The target was a DUF971 domain-containing protein from the Terrabacteria group, and the sequence used may be just one domain of it. The site lay mainly along two of its strands and the neighbouring loops. Everything here about structure and binding came from computational prediction, not from bench experiments.

Target sequence: MSPISEIVNPIGVELDETARVMRIRWDDGHLGEWRWTDLRRACPCALCAGEGNLPGVVTLETYLTPEQTTMERVKWIGRYALAPIWADGHDTGLFTYLRLREICQCAEHLPSTDDA

The starting design, a 63-residue minibinder: GSRRAYMFSLKNKNGNKYFFPVYRDESASDEEVKEEFIEEFSDLIEEYDLEFEADFEFFDAEQ

In silico complex, binder last:
């Protein structure tokens, strides 16, 4: 339980080349995890996700190449977001810390499959 | 006071990459900040056999 007034910050980011996941250790002690491919599909930039009347080019069904889904590094945007730098050169998707916490794929954050 | 924002990039023997943001007062030199980072994370660096992959980078934390 994290009140909105308590901003969580990443202490460190790991890119696991074998599992192809990004992990973040947050300063509240939580360890977040995201698959690289899922982050690329969730990329919020105007090209990938669309803007205004223009649809995005990345959907659930879009084929993404290995270069598009290999995360080489991250960069910090202010004190509120991370931008992955992908092997294809794409780096325009800003993931806020809040958004990353919302879409975390760790066991604690994955939706239950038995609560339908 | 303004603070500088550093990103330190390290790699382990298996090729996994690690990035750490560090925020320090502008009065500290870059070398002092790196030495303080190494001291603060010395146990982790030794345990996981981490090596710096590149020099640090600055980023703008005041956006």
């Amino acid at each position: 339980m994290s009140p909105i007034s308590e901003i969580v910050n990443p202490i460190g980011v790991e890119l696991d080349e074998t599992a192809r996941v990004m992990r973040i250790r947050w300063d509240d002690g939580h360890l977040g995890e995201w698959r690289w491919t899922d982050l690329r599909r969730a990329c919020p930039c105007a090209l990938c996700a669309g803007e205004g009347n223009l649809p995005g080019v990345v959907t659930l069904e879009t084929y993404l190449t290995p270069e598009q889904t290999t995360m080489e590094r991250v960069k910090w945007i202010g004190r509120y977001a991370l931008a992955p730098i992908w092997a294809d050169g794409h780096d325009t998707g800003l993931f806020t810390y809040l958004r990353l916490r919302e879409i975390c794929q760790c066991a604690e954050h994955l939706p239950s499959t038995d609560d339908a | 006071g303004s603070r500088r924002a550093y990103m330190f990039s390290l790699k382990n023997k298996n090729g996994n990459k690690y990035f750490f943001p560090v925020y320090r007062d502008e009065s500290a030199s870059d070398e002092e900040v790196k030495e303080e980072f190494i001291e603060e994370f010395s146990d982790l660096i030794e345990e996981y056999d981490l090596e710096f992959e590149a020099d640090f980078e600055f980023f703008d934390a005041e956006q």

In the starting model, the binder's second strand paired with the target's backbone at V13 and L15, while other binder residues reached the target's stretch from E72 to R79. Each candidate was made from the parent, meaning the best design so far, and compared with it. All mutations were in the binder.

The first candidate combined G15->V, K17->H and F19->D. G15 had only grazed target E17, and K17 had hydrogen bonded to the backbone of target L15 and E72. F19 had paired with target V13 through its backbone and rested against target L15, R73, V74 and W76. Versus the parent, this variant was predicted to be a far weaker binder. It could not be placed reliably on the target. Putting a charge into a largely hydrophobic patch was a plausible cause, though the three mutations could not be separated.

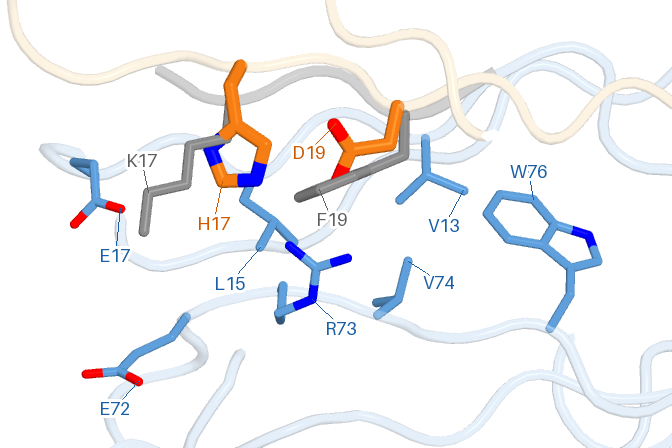
F19->D and K17->H laid onto the parent's pose near target V13, L15, E72 and W76, with old side chains gray, new ones orange and target residues blue. In every panel, a dashed line is a polar contact in that particular model; the text goes by what most predictions agree on, which may be fewer bonds.

Next came F20->L, P21->L and F59->Y. F20 had lain against target G12, and both P21 and F59 against target W76. The bottom line was much poorer predicted binding. L21 added contacts with target P10 and I11, including a backbone hydrogen bond, and Y59 reached target G78, but L20 hardly met the surface. Binder Y23 and D60 lost their hold on target R79 and G78, so the strand may have shifted at that loop's expense.

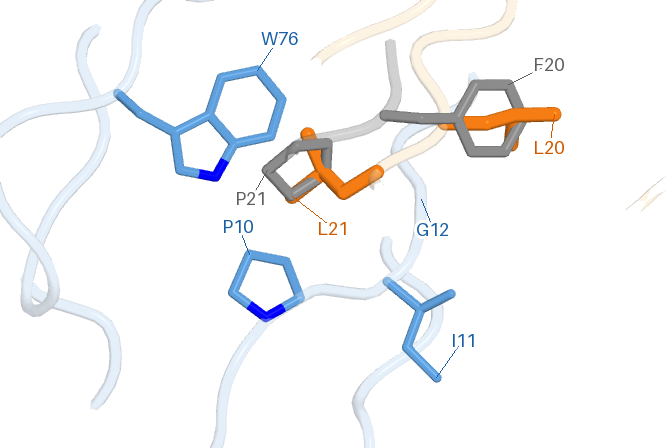
P21->L and F20->L with target P10, I11, G12 and W76.

N16->Q, Y18->M and Y23->F were tried together. N16 had touched target D16 and hydrogen bonded to the backbone of target E17, Y18 had leaned on and hydrogen bonded to target E14, and Y23 had lain against target R79. For modelled binding, the set was strongly detrimental. All three replacements kept touching the same side chains, but the bonds to E17 and E14 gave way to one between Q16 and target D16. No single mutation could be blamed.

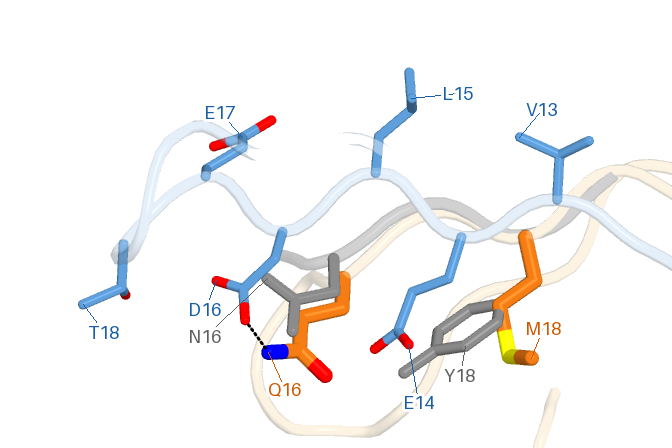
N16->Q and Y18->M with target E14, L15, D16 and E17.

Y18->V was then tested alone, replacing the ring that had covered and hydrogen bonded to target E14. This variant was probably a much weaker binder than the parent. Valine still touched E14, and binder N12 and N16 picked up hydrogen bonds to it, but binder M7, N16 and D60 lost contacts with target W76, E17 and G78, respectively. A short side chain likely could not replace a broad aromatic face.

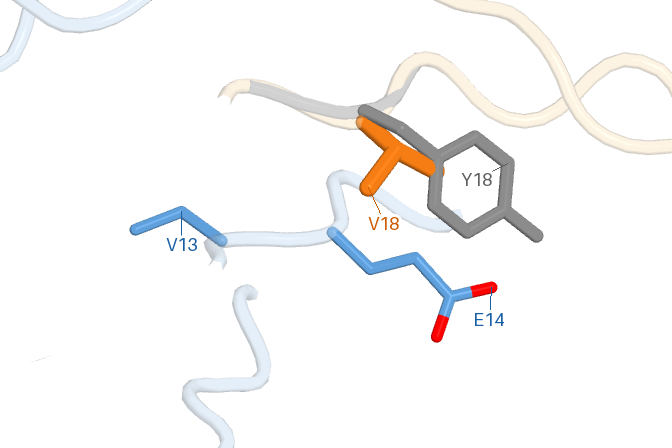
Y18->V with target V13 and E14.

F19->N changed only the residue that had paired with target V13 and nestled among target L15, R73, V74 and W76. The upshot was a large drop in predicted binding, with no trustworthy bound arrangement. Asparagine is uncharged, so losing the large hydrophobic ring appeared to be damaging enough by itself.

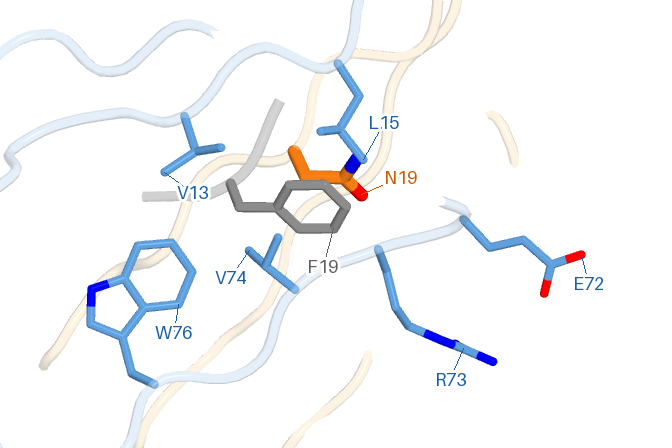
F19->N with target V13, L15, R73, V74 and W76.

Another candidate carried R3->K, F19->H and Y23->S. R3 had sat near the like-charged target R79, Y23 had rested on that arginine, and F19 had occupied the patch between target L15 and W76. The combination was computed to be highly detrimental to binding, and its position on the target was uncertain. Histidine's smaller, polar ring may have been a poor substitute for phenylalanine, although the other mutations could have contributed.

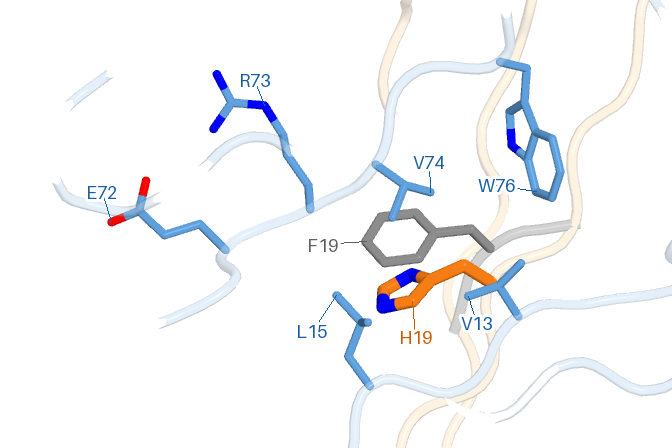
F19->H with target V13, L15, R73, V74 and W76.

M7->Q, Y18->W and A61->P followed. These positions had contacted target W76, E14 and R79, respectively, with Y18 also donating a hydrogen bond. Against the parent, this variant was probably the stronger binder, and it became the new parent. Q7 kept the W76 contact and added a hydrogen bond to the backbone of target V74. W18 covered E14 without hydrogen bonding, and P61 stayed against R79. Elsewhere, binder N16 bonded to target E14, and binder L44 and Q63 reached target R25 and I77, while binder D60 lost its backbone bond to target G78. Glutamine's amide and tryptophan's broad ring may both have helped, but neither was tested alone.

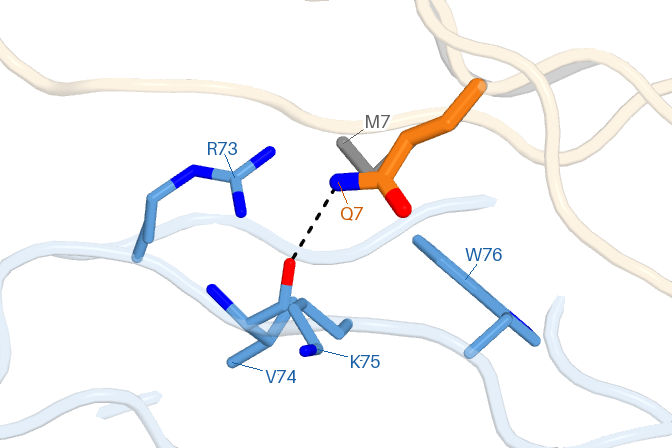
M7->Q with target R73, V74, K75 and W76.

Q7->Y replaced the glutamine that had touched target W76 and bonded to the backbone of target V74. The result was much poorer predicted binding. Tyrosine kept both interactions and also lay against and hydrogen bonded to target R73. However, binder K17 lost a salt bridge that it had made to target E17 in this parent, and binder Q63 left target I77. The local contacts did not explain the drop, but the long ring may have nudged the binder out of place.

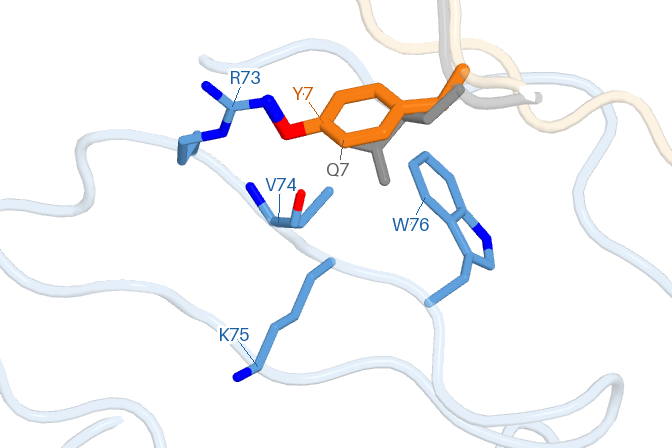
Q7->Y with target R73, V74, K75 and W76.

Y23->H altered a tyrosine that lay against target R79 and, in this parent, hydrogen bonded to the backbone of target G78. For predicted binding, it was detrimental. Histidine missed G78 and only brushed R79, while binder P61 and F19 lost contact with target R79 and W76. The shorter side chain probably lacked the reach.

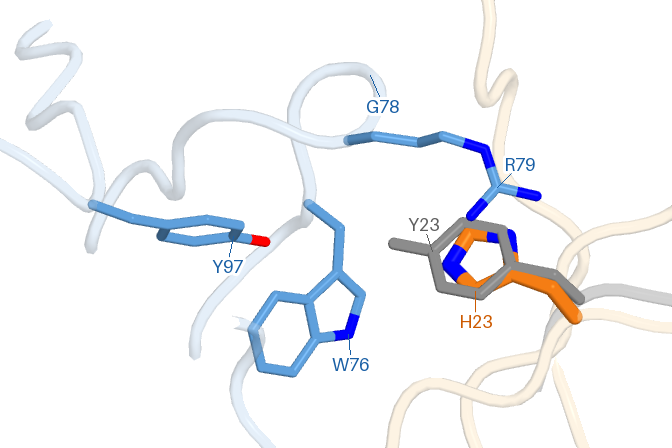
Y23->H with target W76, G78, R79 and Y97.

Y23->W put a larger ring in place of the same tyrosine beside target G78 and R79. Compared with the parent, it was expected to bind far more weakly. Tryptophan kept the R79 contact but not the G78 bond, and binder Q7 and Q63 lost their links to target V74 and I77. Together with histidine, this suggested that tyrosine's shape and hydroxyl position mattered more than simply having a ring.

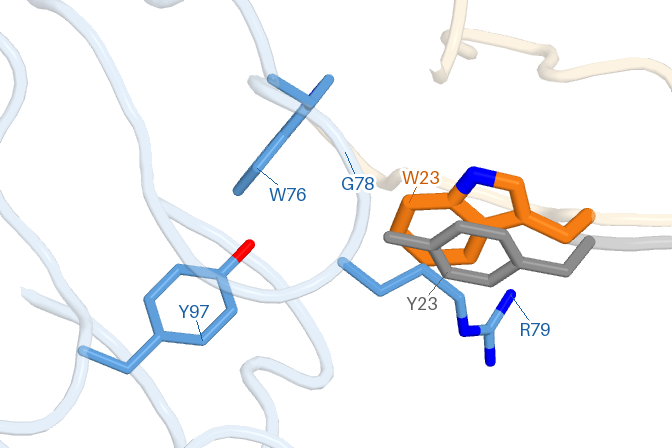
Y23->W with target W76, G78, R79 and Y97.

N16->D changed a residue that had hydrogen bonded to target E14 and the backbone of target E17 while touching target D16. On balance, predicted binding was about unchanged, and the parent stayed. The new aspartate lost the E14 bond and sat close to both E14 and D16 of the target, where repulsion would be expected. It kept the D16 contact and the E17 backbone bond, which may have been enough.

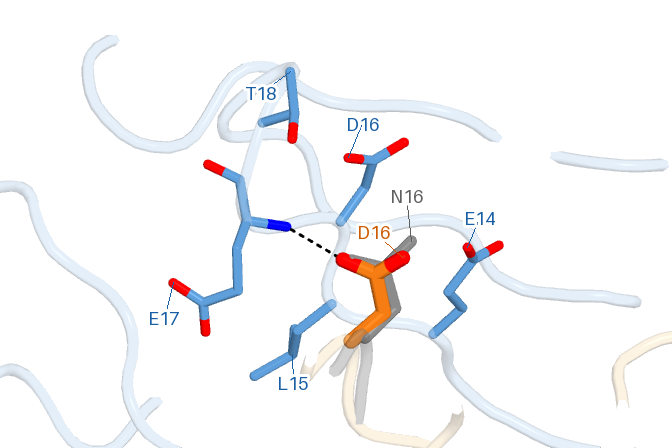
N16->D with target E14, L15, D16 and E17.

N12->R, E57->Y and F59->V came as a group. N12 had skimmed target E14, E57 had formed a salt bridge with target R73, and F59 had rested on target W76. In the model, these mutations were very harmful to binding. R12 made a salt bridge with E14, but neither Y57 nor V59 held a lasting contact. The new charge pair apparently could not offset the losses, whose individual costs were unknown.

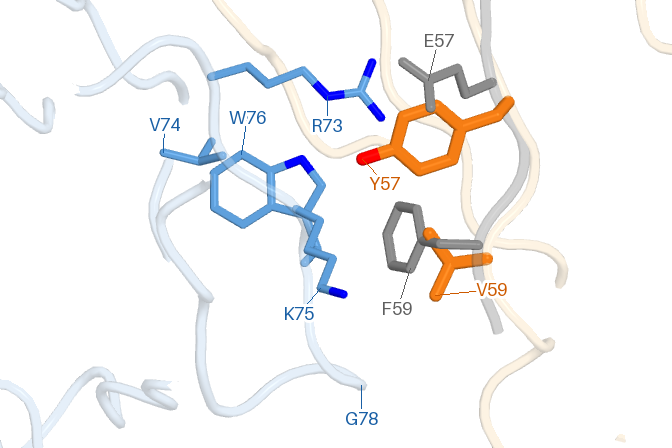
F59->V and E57->Y with target R73, V74, W76 and G78.

F41->M changed a residue in the binder's first helix that had leaned on target I11. This variant was probably a weaker binder than the parent. Methionine made no consistent target contact. Binder F19 and P21 gained contacts with target V13 and I11, but binder N16, K17 and L44 lost interactions with target E14, E17 and R25. Those wider shifts may have mattered more than the I11 contact itself.

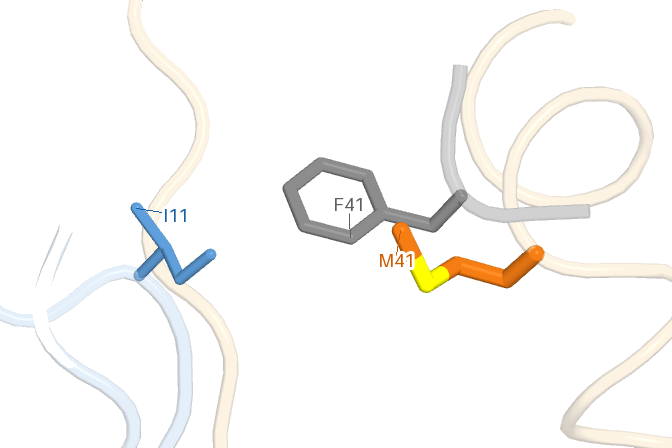
F41->M with target I11.

E57->D, P61->E and Q63->S changed the binder's tail, where E57 had formed a salt bridge with target R73, P61 had touched target R79, and Q63 had touched target I77. The net effect was much poorer computed binding. D57 kept its salt bridge and E61 made one with R79, but S63 fell away from the target and binder L44 left target R25. Close side-chain contact was possibly worth more here than another charge pair.

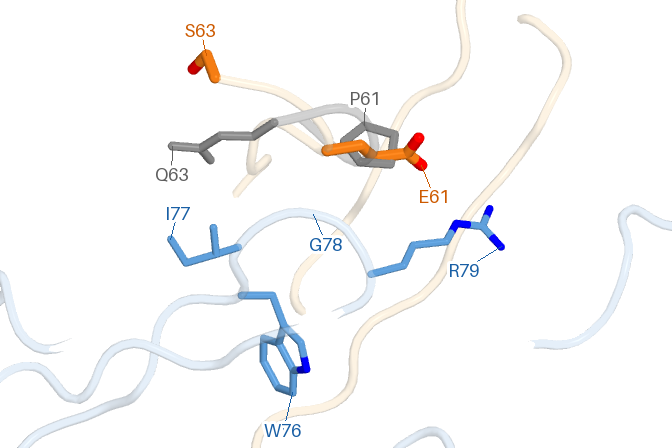
P61->E and Q63->S with target W76, I77, G78 and R79.

Q7->H revisited the glutamine that met target W76 and the backbone of target V74. For predicted binding, it was roughly neutral, and it was not carried forward. Histidine stayed against W76 and traded the V74 bond for hydrogen bonds to target R73 and W76. Being polar and more compact than tyrosine, it may have fitted the space about as well as glutamine.

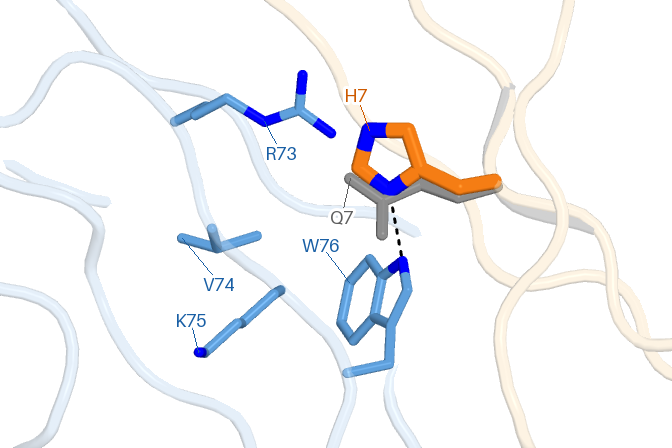
Q7->H with target R73, V74, K75 and W76.

D60->E lengthened a loop residue that only brushed target G78. Relative to the parent, it was predicted to bind much more weakly. Glutamate made the same faint contact, so nothing local explained the result. Binder Q7, K17 and F19 lost interactions with target V74, E17 and W76, hinting at an indirect effect through the loop's shape.

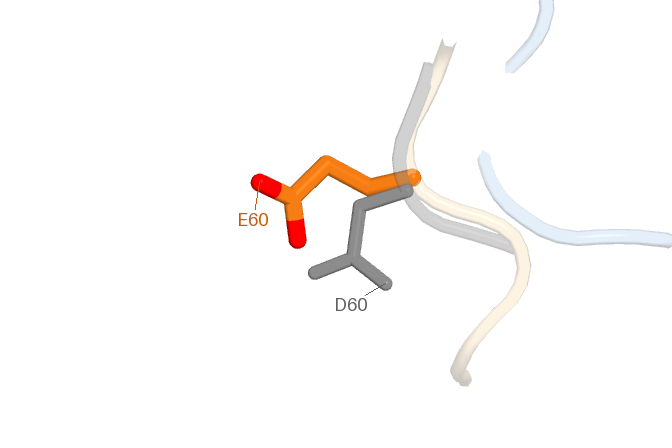
D60->E, with no target residue close enough to be drawn.

F41->Q replaced the helix phenylalanine that rested on target I11. The bottom line was improved predicted binding, and the mutation was kept. Glutamine scarcely touched I11, binder N16 gained contact with target L15, and binder K17 lost its salt bridge to target E17. Unlike methionine, glutamine preserved the N16 bond to target E14 and binder L44's contact with target R25. A polar residue may have suited this edge, but the contacts did not clearly explain the gain.

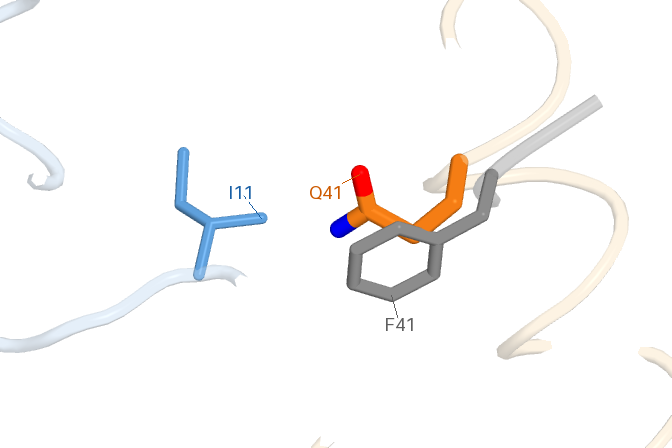
F41->Q with target I11.

The best design overall carried M7->Q, Y18->W, F41->Q and A61->P. It had a confidently modelled interface and was predicted to bind better than the start.

Final sequence: GSRRAYQFSLKNKNGNKWFFPVYRDESASDEEVKEEFIEEQSDLIEEYDLEFEADFEFFDPEQ

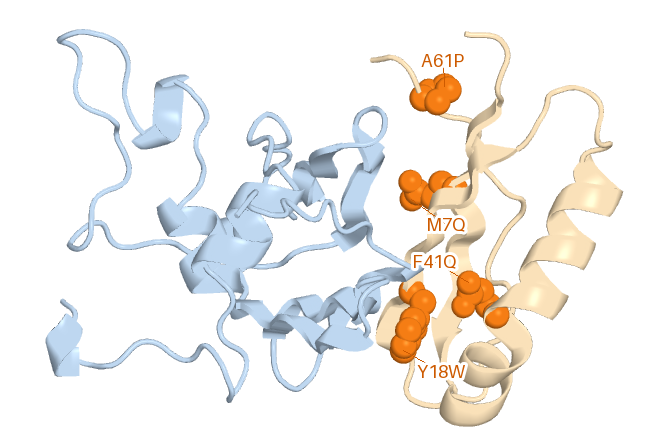
The whole final complex, with the target pale blue, the binder pale orange and side chains that differ from the start shown as orange spheres.

For this target, the predictions favored a binder strand paired with target V13 and L15 through binder positions 19 and 17. Position 19 needed a large hydrophobic side chain, here phenylalanine, against target L15, R73 and V74. Position 18 did best with a broad aromatic ring over target E14, and position 23 with tyrosine reaching target G78 and R79. Glutamine or histidine suited position 7 beside target W76, glutamine suited position 41, and position 16 accepted asparagine or aspartate. Binder F20, P21, E57, F59 and Q63 also contacted the target and looked worth keeping, although they were only changed in groups.

The predictions argued against polar residues at 19, valine at 18, tyrosine at 7, other rings at 23, methionine at 41 and glutamate at 60. They also gave little reason to chase extra salt bridges or hydrogen bonds at the cost of existing contacts.